# Mutating an antibody Fv against a lipoyl-binding domain protein

The target was a lipoyl-binding domain-containing protein from Thermoactinomycetaceae.

Target sequence: MKIQSSIVSSYHGTVVKIFHPFSLSFRKDQPLFLIRTKEGLLKEVVADSPGTIHSFEVSVGDEVVPGMILAYTEEDLSDYESGHDSKASETC

Starting Fv, with the heavy and light chains each numbered sequentially: VH: EVQLVQSGAEVKKPGASVKVSCKASGYTFIEYVIYWVRQAPGQGLEWIGEIFAKYDLKNFNEKFKSRATLTVDTSTSTAYLELSSLRSEDTAVYYCARRGYPDYWGQGTLVTVSS VL: DIQMTQSPSSLSASVGDRVTITCKASQNIDDSLAWFQQKPGKAPKGLIRSASTLQSGVPSRFSGSGSGTDFTLTISSLQPEDFATYYCQQVNHNSITFGQGTKVEIK

Backbone model:
Amino acid sequence: MKIQSSIVSSYHGTVVKIFHPFSLSFRKDQPLFLIRTKEGLLKEVVADSPGTIHSFEVSVGDEVVPGMILAYTEEDLSDYESGHDSKASETC
Amino acid sequence: EVQLVQSGAEVKKPGASVKVSCKASGYTFIEYVIYWVRQAPGQGLEWIGEIFAKYDLKNFNEKFKSRATLTVDTSTSTAYLELSSLRSEDTAVYYCARRGYPDYWGQGTLVTVSS
Amino acid sequence: DIQMTQSPSSLSASVGDRVTITCKASQNIDDSLAWFQQKPGKAPKGLIRSASTLQSGVPSRFSGSGSGTDFTLTISSLQPEDFATYYCQQVNHNSITFGQGTKVEIK
């Protein structure tokens, strides 16, 4: 199943890096954004499901807050629907 | 436990370079920012710059940008600060620190620049 | 560049006194402010992050307040081990800046 979705920030901080995926396609747990938090930590925003980027909504240097949309996507939930569970890796 | 162990004291002449090492242990080295701070005798703390090993991302205090080099060796979990064209005012204790909750600091490295 | 100005530069106080140190930023930094303690010959030690959040293991007599440009570190009842130099630190996306420090001395 493919759905319209978005990648949102979990952090208050500044966009340091945008990982532009090849042909705009991304896999589950693929890093898409790197955010420097207000405490100076670097945190990755990863994809929860495979999919494609429709549009990036932020640029490097932009300030972001929790819940802010970083990209609009189309996500493929076929693994979820089939019962194939992948345990998401947490990053620092 | 997180530890940062720095190289020993250095004595240098003006115009030389110094390279200070900072060996990290007790955590996943590439996942945290290492930053460098110095403190001249009787003076306050001065930020030099920082490096994020995972993506080789660096930021510098503009004061040091032309003379400071930050590198890492991920195979040994070691960060390096090299400061070139040394002057007597570069005499200071140099600290490495890992940004986190909490921050962890090395023990400091005294660099003395004298003729 | 964001400049951090601490006041006072030094102060003398007695055990049991309430001590207040201020830090002013040259522009809005929201709550992106940390406080550090440094004793002679030692590396700095973090006390407060995000303006008001105590670091693990820091005694509750330490507190921080403020947002925007004006920040305060308070020690509610000064203890012998609190005689040290205190620094504020700001972090933005491209830089870290420390205040010039406040030396707290025994009266």

All structures and binding effects described here were computed rather than measured.

## Heavy CDR-H3 and CDR-H2

The first candidate carried heavy Y101I, and predicted binding went up relative to the starting design. In CDR-H3, the tyrosine had made no steady contact with the target, whereas isoleucine packed against target E39 and L41. A compact, branched hydrophobic side chain seemed to fit this surface better than a long aromatic one. This candidate became the running best.

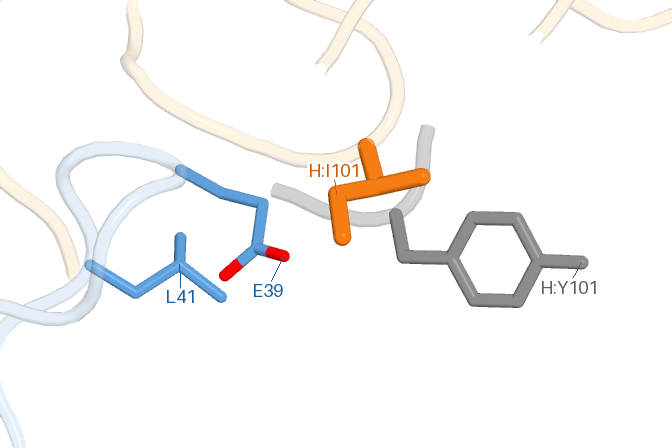
Heavy Y101I beside target E39 and L41, with the old side chain in gray, the new one in orange and target residues in blue. In every panel, a dashed line is a polar contact in that particular model; a bond that most other predictions lack is treated as absent in the text.

Modeling suggested that, with heavy Y55R, the binder lost much of its affinity. This CDR-H2 tyrosine had rested against target F19, L34 and E44 and hydrogen-bonded to E44. Arginine still touched F19 and formed a salt bridge with E44, but the L34 contact disappeared and the binder shifted. The charge pair apparently could not replace a ring suited to both hydrophobic and polar neighbors, so tyrosine stayed.

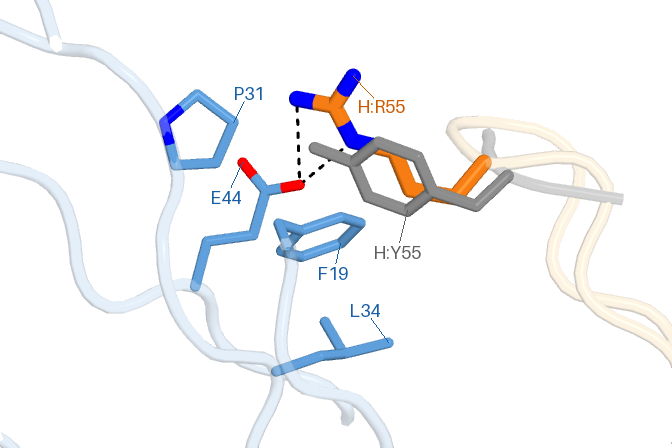
Heavy Y55R with target F19, P31, L34 and E44.

The binder bearing heavy R99M was predicted to stick to the target better than the running best. Both side chains lay against target G40, so the visible differences arose outside CDR-H3. Heavy Y32 now packed against target L41 and light R49 against target E39, while the backbone hydrogen bond of light H93 moved from target R36 to T14. Methionine may have kept arginine's reach without placing a positive charge near R36. It was carried forward alongside heavy I101.

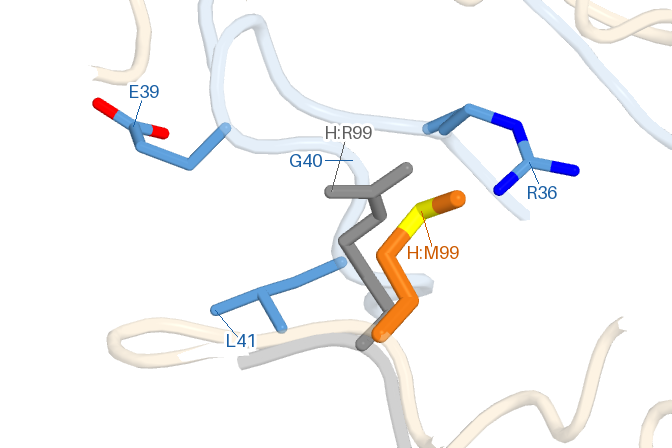
Heavy R99M with target R36, E39, G40 and L41.

Per the model, heavy I101T probably lowered affinity sharply. Isoleucine had leaned on target E39, but with threonine the binder could not be placed reliably. Threonine is also branched, though smaller and more polar. Together with the earlier tyrosine, it suggested a preference for moderate hydrophobic bulk here. Isoleucine was retained.

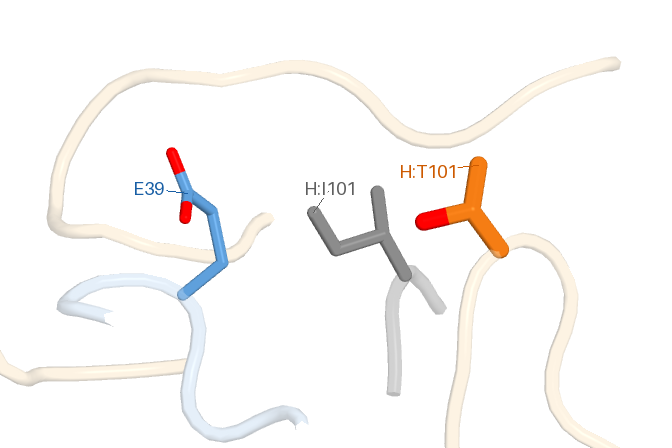
Heavy I101T beside target E39.

## Heavy CDR-H1 and light CDR-L3

Heavy Y32S was computed to be strongly unfavorable for binding. The CDR-H1 tyrosine had touched target L41, while serine found no lasting partner, and light H93 also lost its backbone hydrogen bond to target T14. Removing the ring may have disturbed how both chains sat on the target. The mutation was dropped.

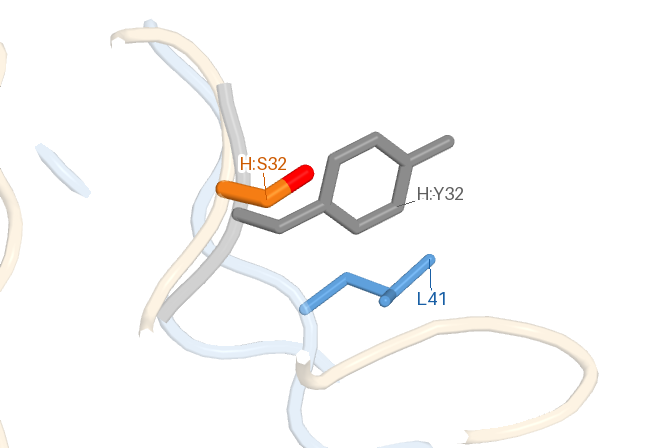
Heavy Y32S beside target L41.

In the modeled complex, light N92W was a strongly affinity-reducing change. The CDR-L3 asparagine had made a backbone hydrogen bond with target R36, whereas tryptophan only grazed target K38 and E63. Light V91 lost its packing against target R36, and light H93 lost its bond to target T14 and its contact with V16. Among these particular neighbors, the large ring seemed to unsettle the loop. The running best was unchanged.

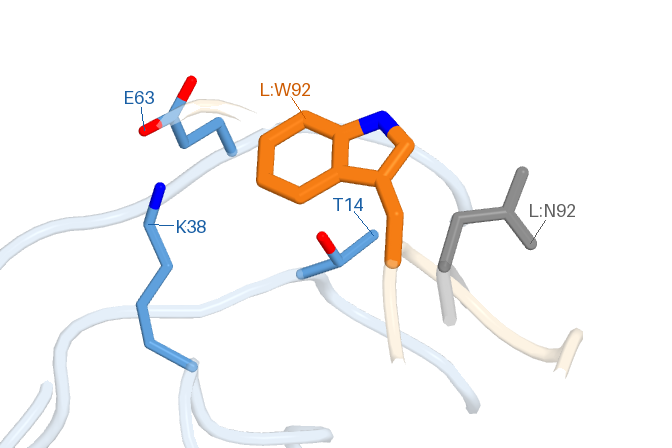
Light N92W with target T14, K38 and E63.

## Polar contacts of the heavy and light chains

With heavy E50Y, K54N and Y55N together, predicted binding fell far below the running best. In CDR-H2, heavy E50 had formed a salt bridge with target R36, heavy K54 had formed one with target E44, and heavy Y55 had covered target F19 and L34. The candidate removed both charges and the ring at position 55, gave no dependable complex, and was discarded. No mutation could be blamed individually.

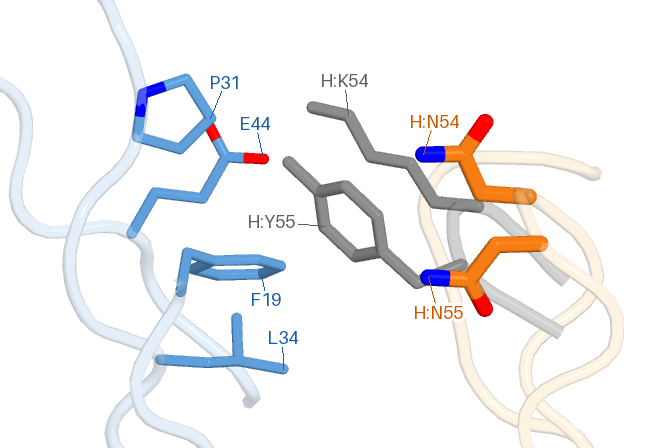
Heavy Y55N and K54N, laid onto the earlier design's pose, with target F19, P31, L34 and E44.

Modeling suggested that, upon light D30E, S50D and N92G, the binder lost a great deal of affinity. The original residues had hydrogen-bonded to target H12, E39 and R36, respectively, the last through a backbone bond. The new binding mode was uncertain. An acid facing target E39 and a more flexible CDR-L3 were plausible costs, but this candidate could not separate them, and none of its mutations was kept.

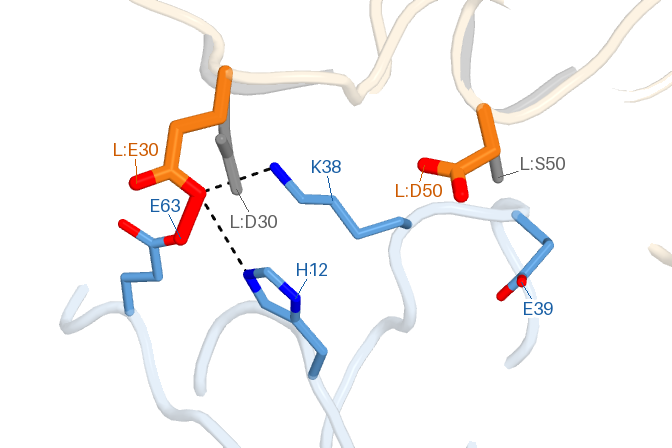
Light D30E and S50D with target H12, K38, E39 and E63.

## The heavy loops around target L41

The binder bearing heavy G100S was expected to stick less well than the running best. Glycine and serine both only brushed target L41. However, heavy Y32 lost its contact with L41, and light H93 traded its backbone hydrogen bond to target T14 for simple packing. Adding a side chain may have altered the shape of CDR-H3, so glycine stayed.

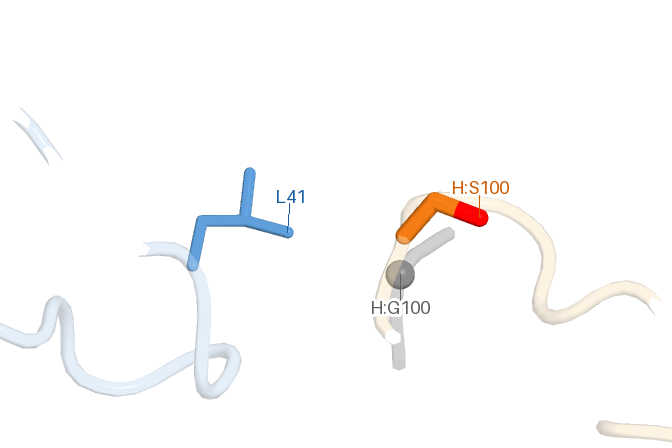
Heavy G100S beside target L41.

According to the model, heavy Y32L probably cut affinity severely. The tyrosine had lain against target L41, and the leucine variant had no trustworthy placement. Since both small, polar serine and hydrophobic leucine had fared poorly, the tyrosine's size or shape seemed to matter. It was retained.

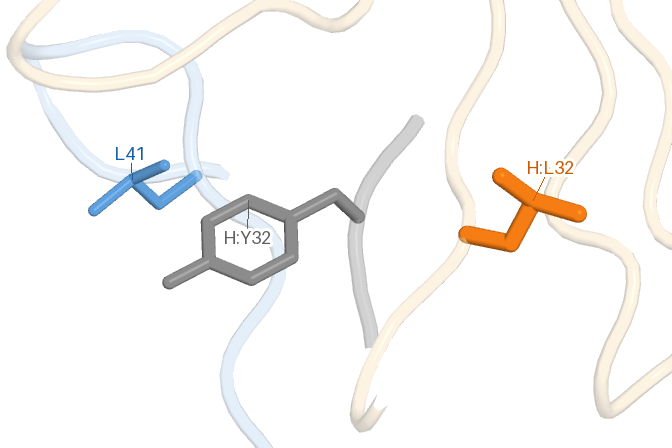
Heavy Y32L, laid onto the earlier design's pose, beside target L41.

## Heavy CDR-H2 and the light chain near target K38 and E39

The combination of heavy Y55D, light D31I and light R49T was predicted to be highly unfavorable. It replaced the ring beside target F19, L34 and E44 with an acid, removed the charge that had paired with target K38, and shortened a framework side chain that had rested on target E39. Any of these could have hurt, and no reliable structure emerged to distinguish them. The candidate was set aside.

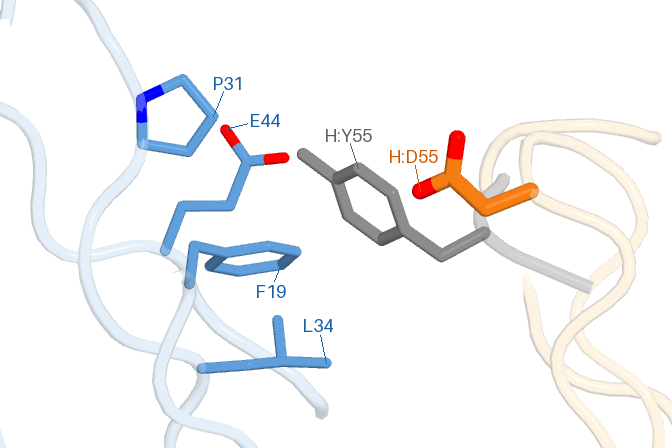
Heavy Y55D, laid onto the earlier design's pose, with target F19, P31, L34 and E44.

Heavy Y55D, heavy L57I and light S50V together greatly reduced computed affinity. Aspartate still touched target F19, but lost L34 and brought a negative charge close to target E44. Isoleucine kept leucine's contact with target K17 and added L34, while valine exchanged serine's hydrogen bond to target E39 for packing against K38 and E39. The extra packing apparently did not offset the losses, and the running best stood.

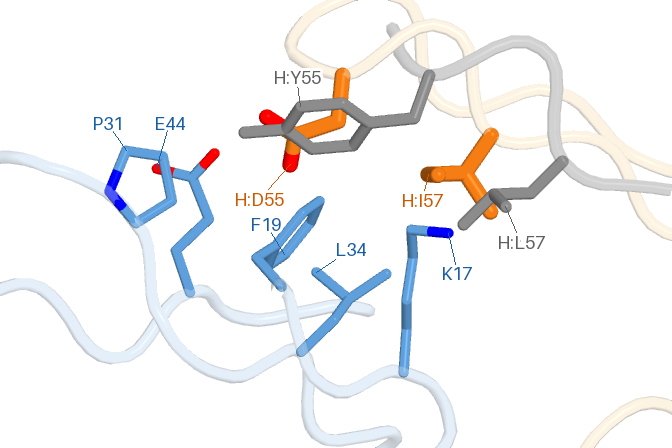
Heavy Y55D and L57I with target K17, F19, P31, L34 and E44.

Heavy E50D sent predicted binding far below the running best. Glutamate had formed a salt bridge with target R36, and with aspartate the binder's position became uncertain. Aspartate has the same charge but is one methylene shorter, suggesting that this interaction depended on reach and geometry as well as charge. Glutamate was kept.

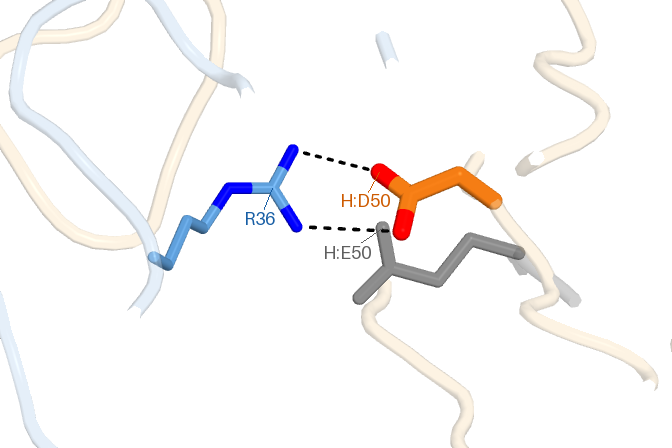
Heavy E50D beside target R36.

Modeling indicated that heavy L57E cost the binder much of its affinity. Glutamate preserved leucine's packing against target K17 and added a salt bridge to it, while heavy F52 and M99 gained contacts with target V16 and R36, respectively. Across the interface, light R49 and S50 let go of target E39, with S50 bonding to the target K38 backbone instead, and light H93 lost its bond to target T14. The local contacts did not explain the drop, although these distant losses might have. Leucine stayed.

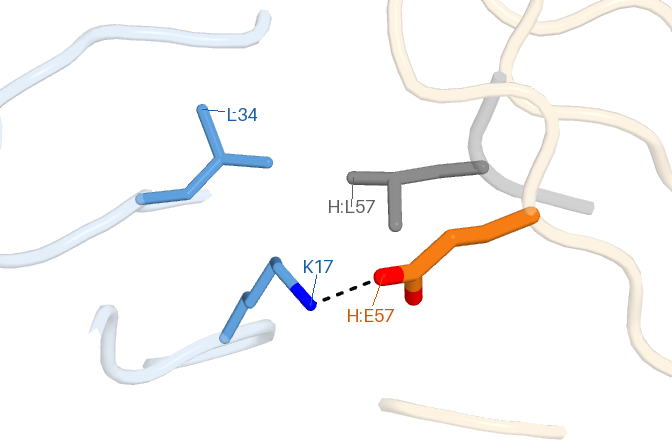
Heavy L57E with target K17 and L34.

The binder bearing heavy Y55R, L57R and I101L was predicted to stick far worse than the running best. It had no well-defined binding mode and was discarded. Y55R had already been costly alone, L57R put a positive charge where leucine had touched target K17, and I101L reshaped the side chain facing target E39. Their separate contributions remained unknown.

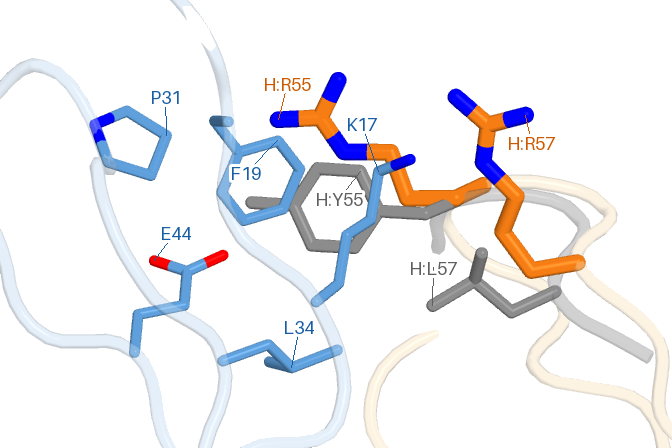
Heavy Y55R and L57R, laid onto the earlier design's pose, with target K17, F19, P31, L34 and E44.

Per the model, light S50D alone probably weakened binding greatly. Serine had hydrogen-bonded to target E39, and the aspartate variant could not be positioned with confidence. Repulsion between the acids was a likely cause, and this mutation could have sufficed to spoil the earlier combination that contained it. Serine was retained.

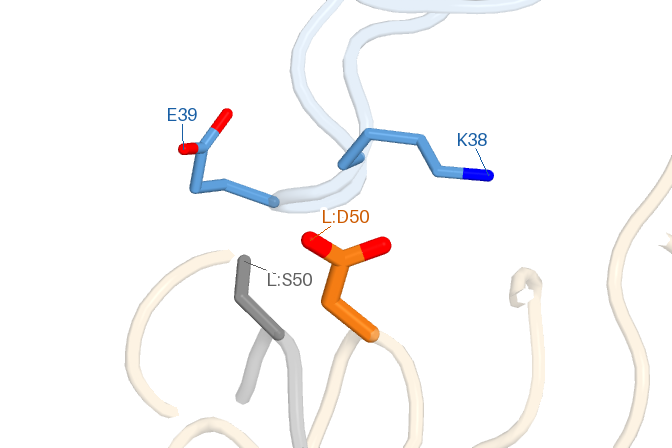
Light S50D with target K38 and E39.

## Heavy CDR-H1 and light CDR-L1 and CDR-L3

Heavy Y32I was modeled as very unfavorable and was not kept. Unlike tyrosine, which had reached target L41, isoleucine made no persistent target contact. It joined serine and leucine in suggesting that smaller, nonaromatic side chains could not fill this role.

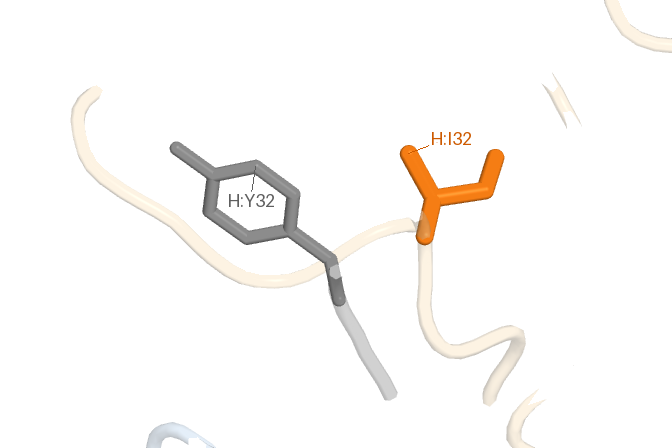
Heavy Y32I, with the old binder laid onto the new pose and no target residue near enough to be drawn.

In the predicted complex, light D31E, N92W and H93F together were an affinity-enhancing change. Glutamate kept aspartate's salt bridge with target K38, though not its packing. Tryptophan gave up asparagine's backbone hydrogen bond to target R36 and lay against target T14 and E63. Phenylalanine kept histidine's backbone bond to target T14 and its packing against V16, V60 and G61, while adding packing against T14 and V15 and a backbone bond to R36. Light V91 moved from target R36 to G40, and heavy Y32 lost contact with target L41.

Because light N92W alone had been strongly unfavorable, its effect appeared to depend on its companions, perhaps because the adjacent phenylalanine seated the loop differently. No single mutation could be credited, and all three were carried forward.

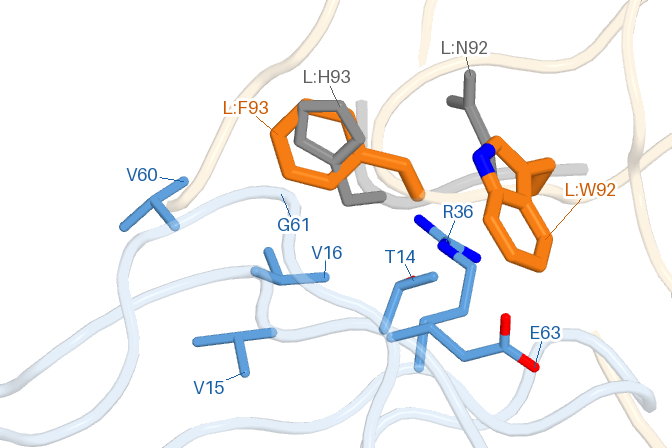
Light H93F and N92W with target T14, V15, V16, R36, V60, G61 and E63.

## The whole interface

The best design overall carried heavy R99M and Y101I with light D31E, N92W and H93F, and was predicted to bind far better than the starting Fv, with a confidently modeled interface.

Final sequence: VH: EVQLVQSGAEVKKPGASVKVSCKASGYTFIEYVIYWVRQAPGQGLEWIGEIFAKYDLKNFNEKFKSRATLTVDTSTSTAYLELSSLRSEDTAVYYCARMGIPDYWGQGTLVTVSS VL: DIQMTQSPSSLSASVGDRVTITCKASQNIDESLAWFQQKPGKAPKGLIRSASTLQSGVPSRFSGSGSGTDFTLTISSLQPEDFATYYCQQVWFNSITFGQGTKVEIK

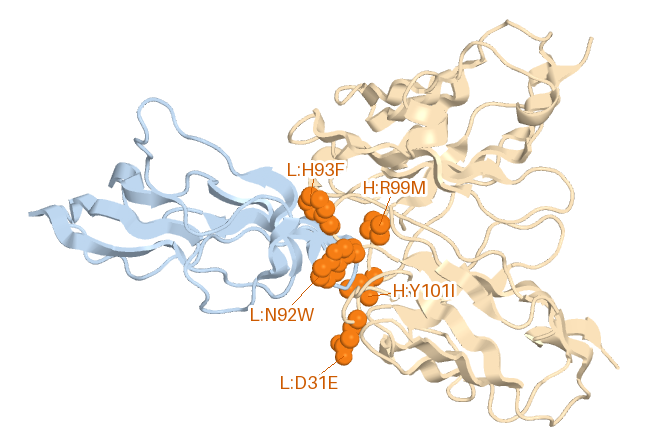
The final complex, with the target in pale blue, the binder in pale orange and the side chains that differ from the start as orange spheres.

On the heavy chain, the predictions favored covering target F19, L34 and L42 with hydrophobic and aromatic side chains, supplied by heavy V33, F52 and Y55. Salt bridges flanked this patch, from heavy K54 to target E44 and from heavy E50, where glutamate's length seemed important, to target R36. In CDR-H3, they favored methionine at 99, glycine at 100 and isoleucine at 101, facing target E39 to L41. Tyrosine was preferred at heavy 32, although its contact with L41 came and went and so could not be the whole reason.

On the light chain, the predictions favored an acid at 31 for target K38, a neutral hydrogen-bond donor at 50 for target E39, and tryptophan and phenylalanine together at 92 and 93 over the surface around target T14. They argued against introducing that tryptophan alone, placing an acid at light 50 or heavy 57, shortening heavy E50, putting threonine at heavy 101, or giving up the tyrosines at heavy 32 and 55.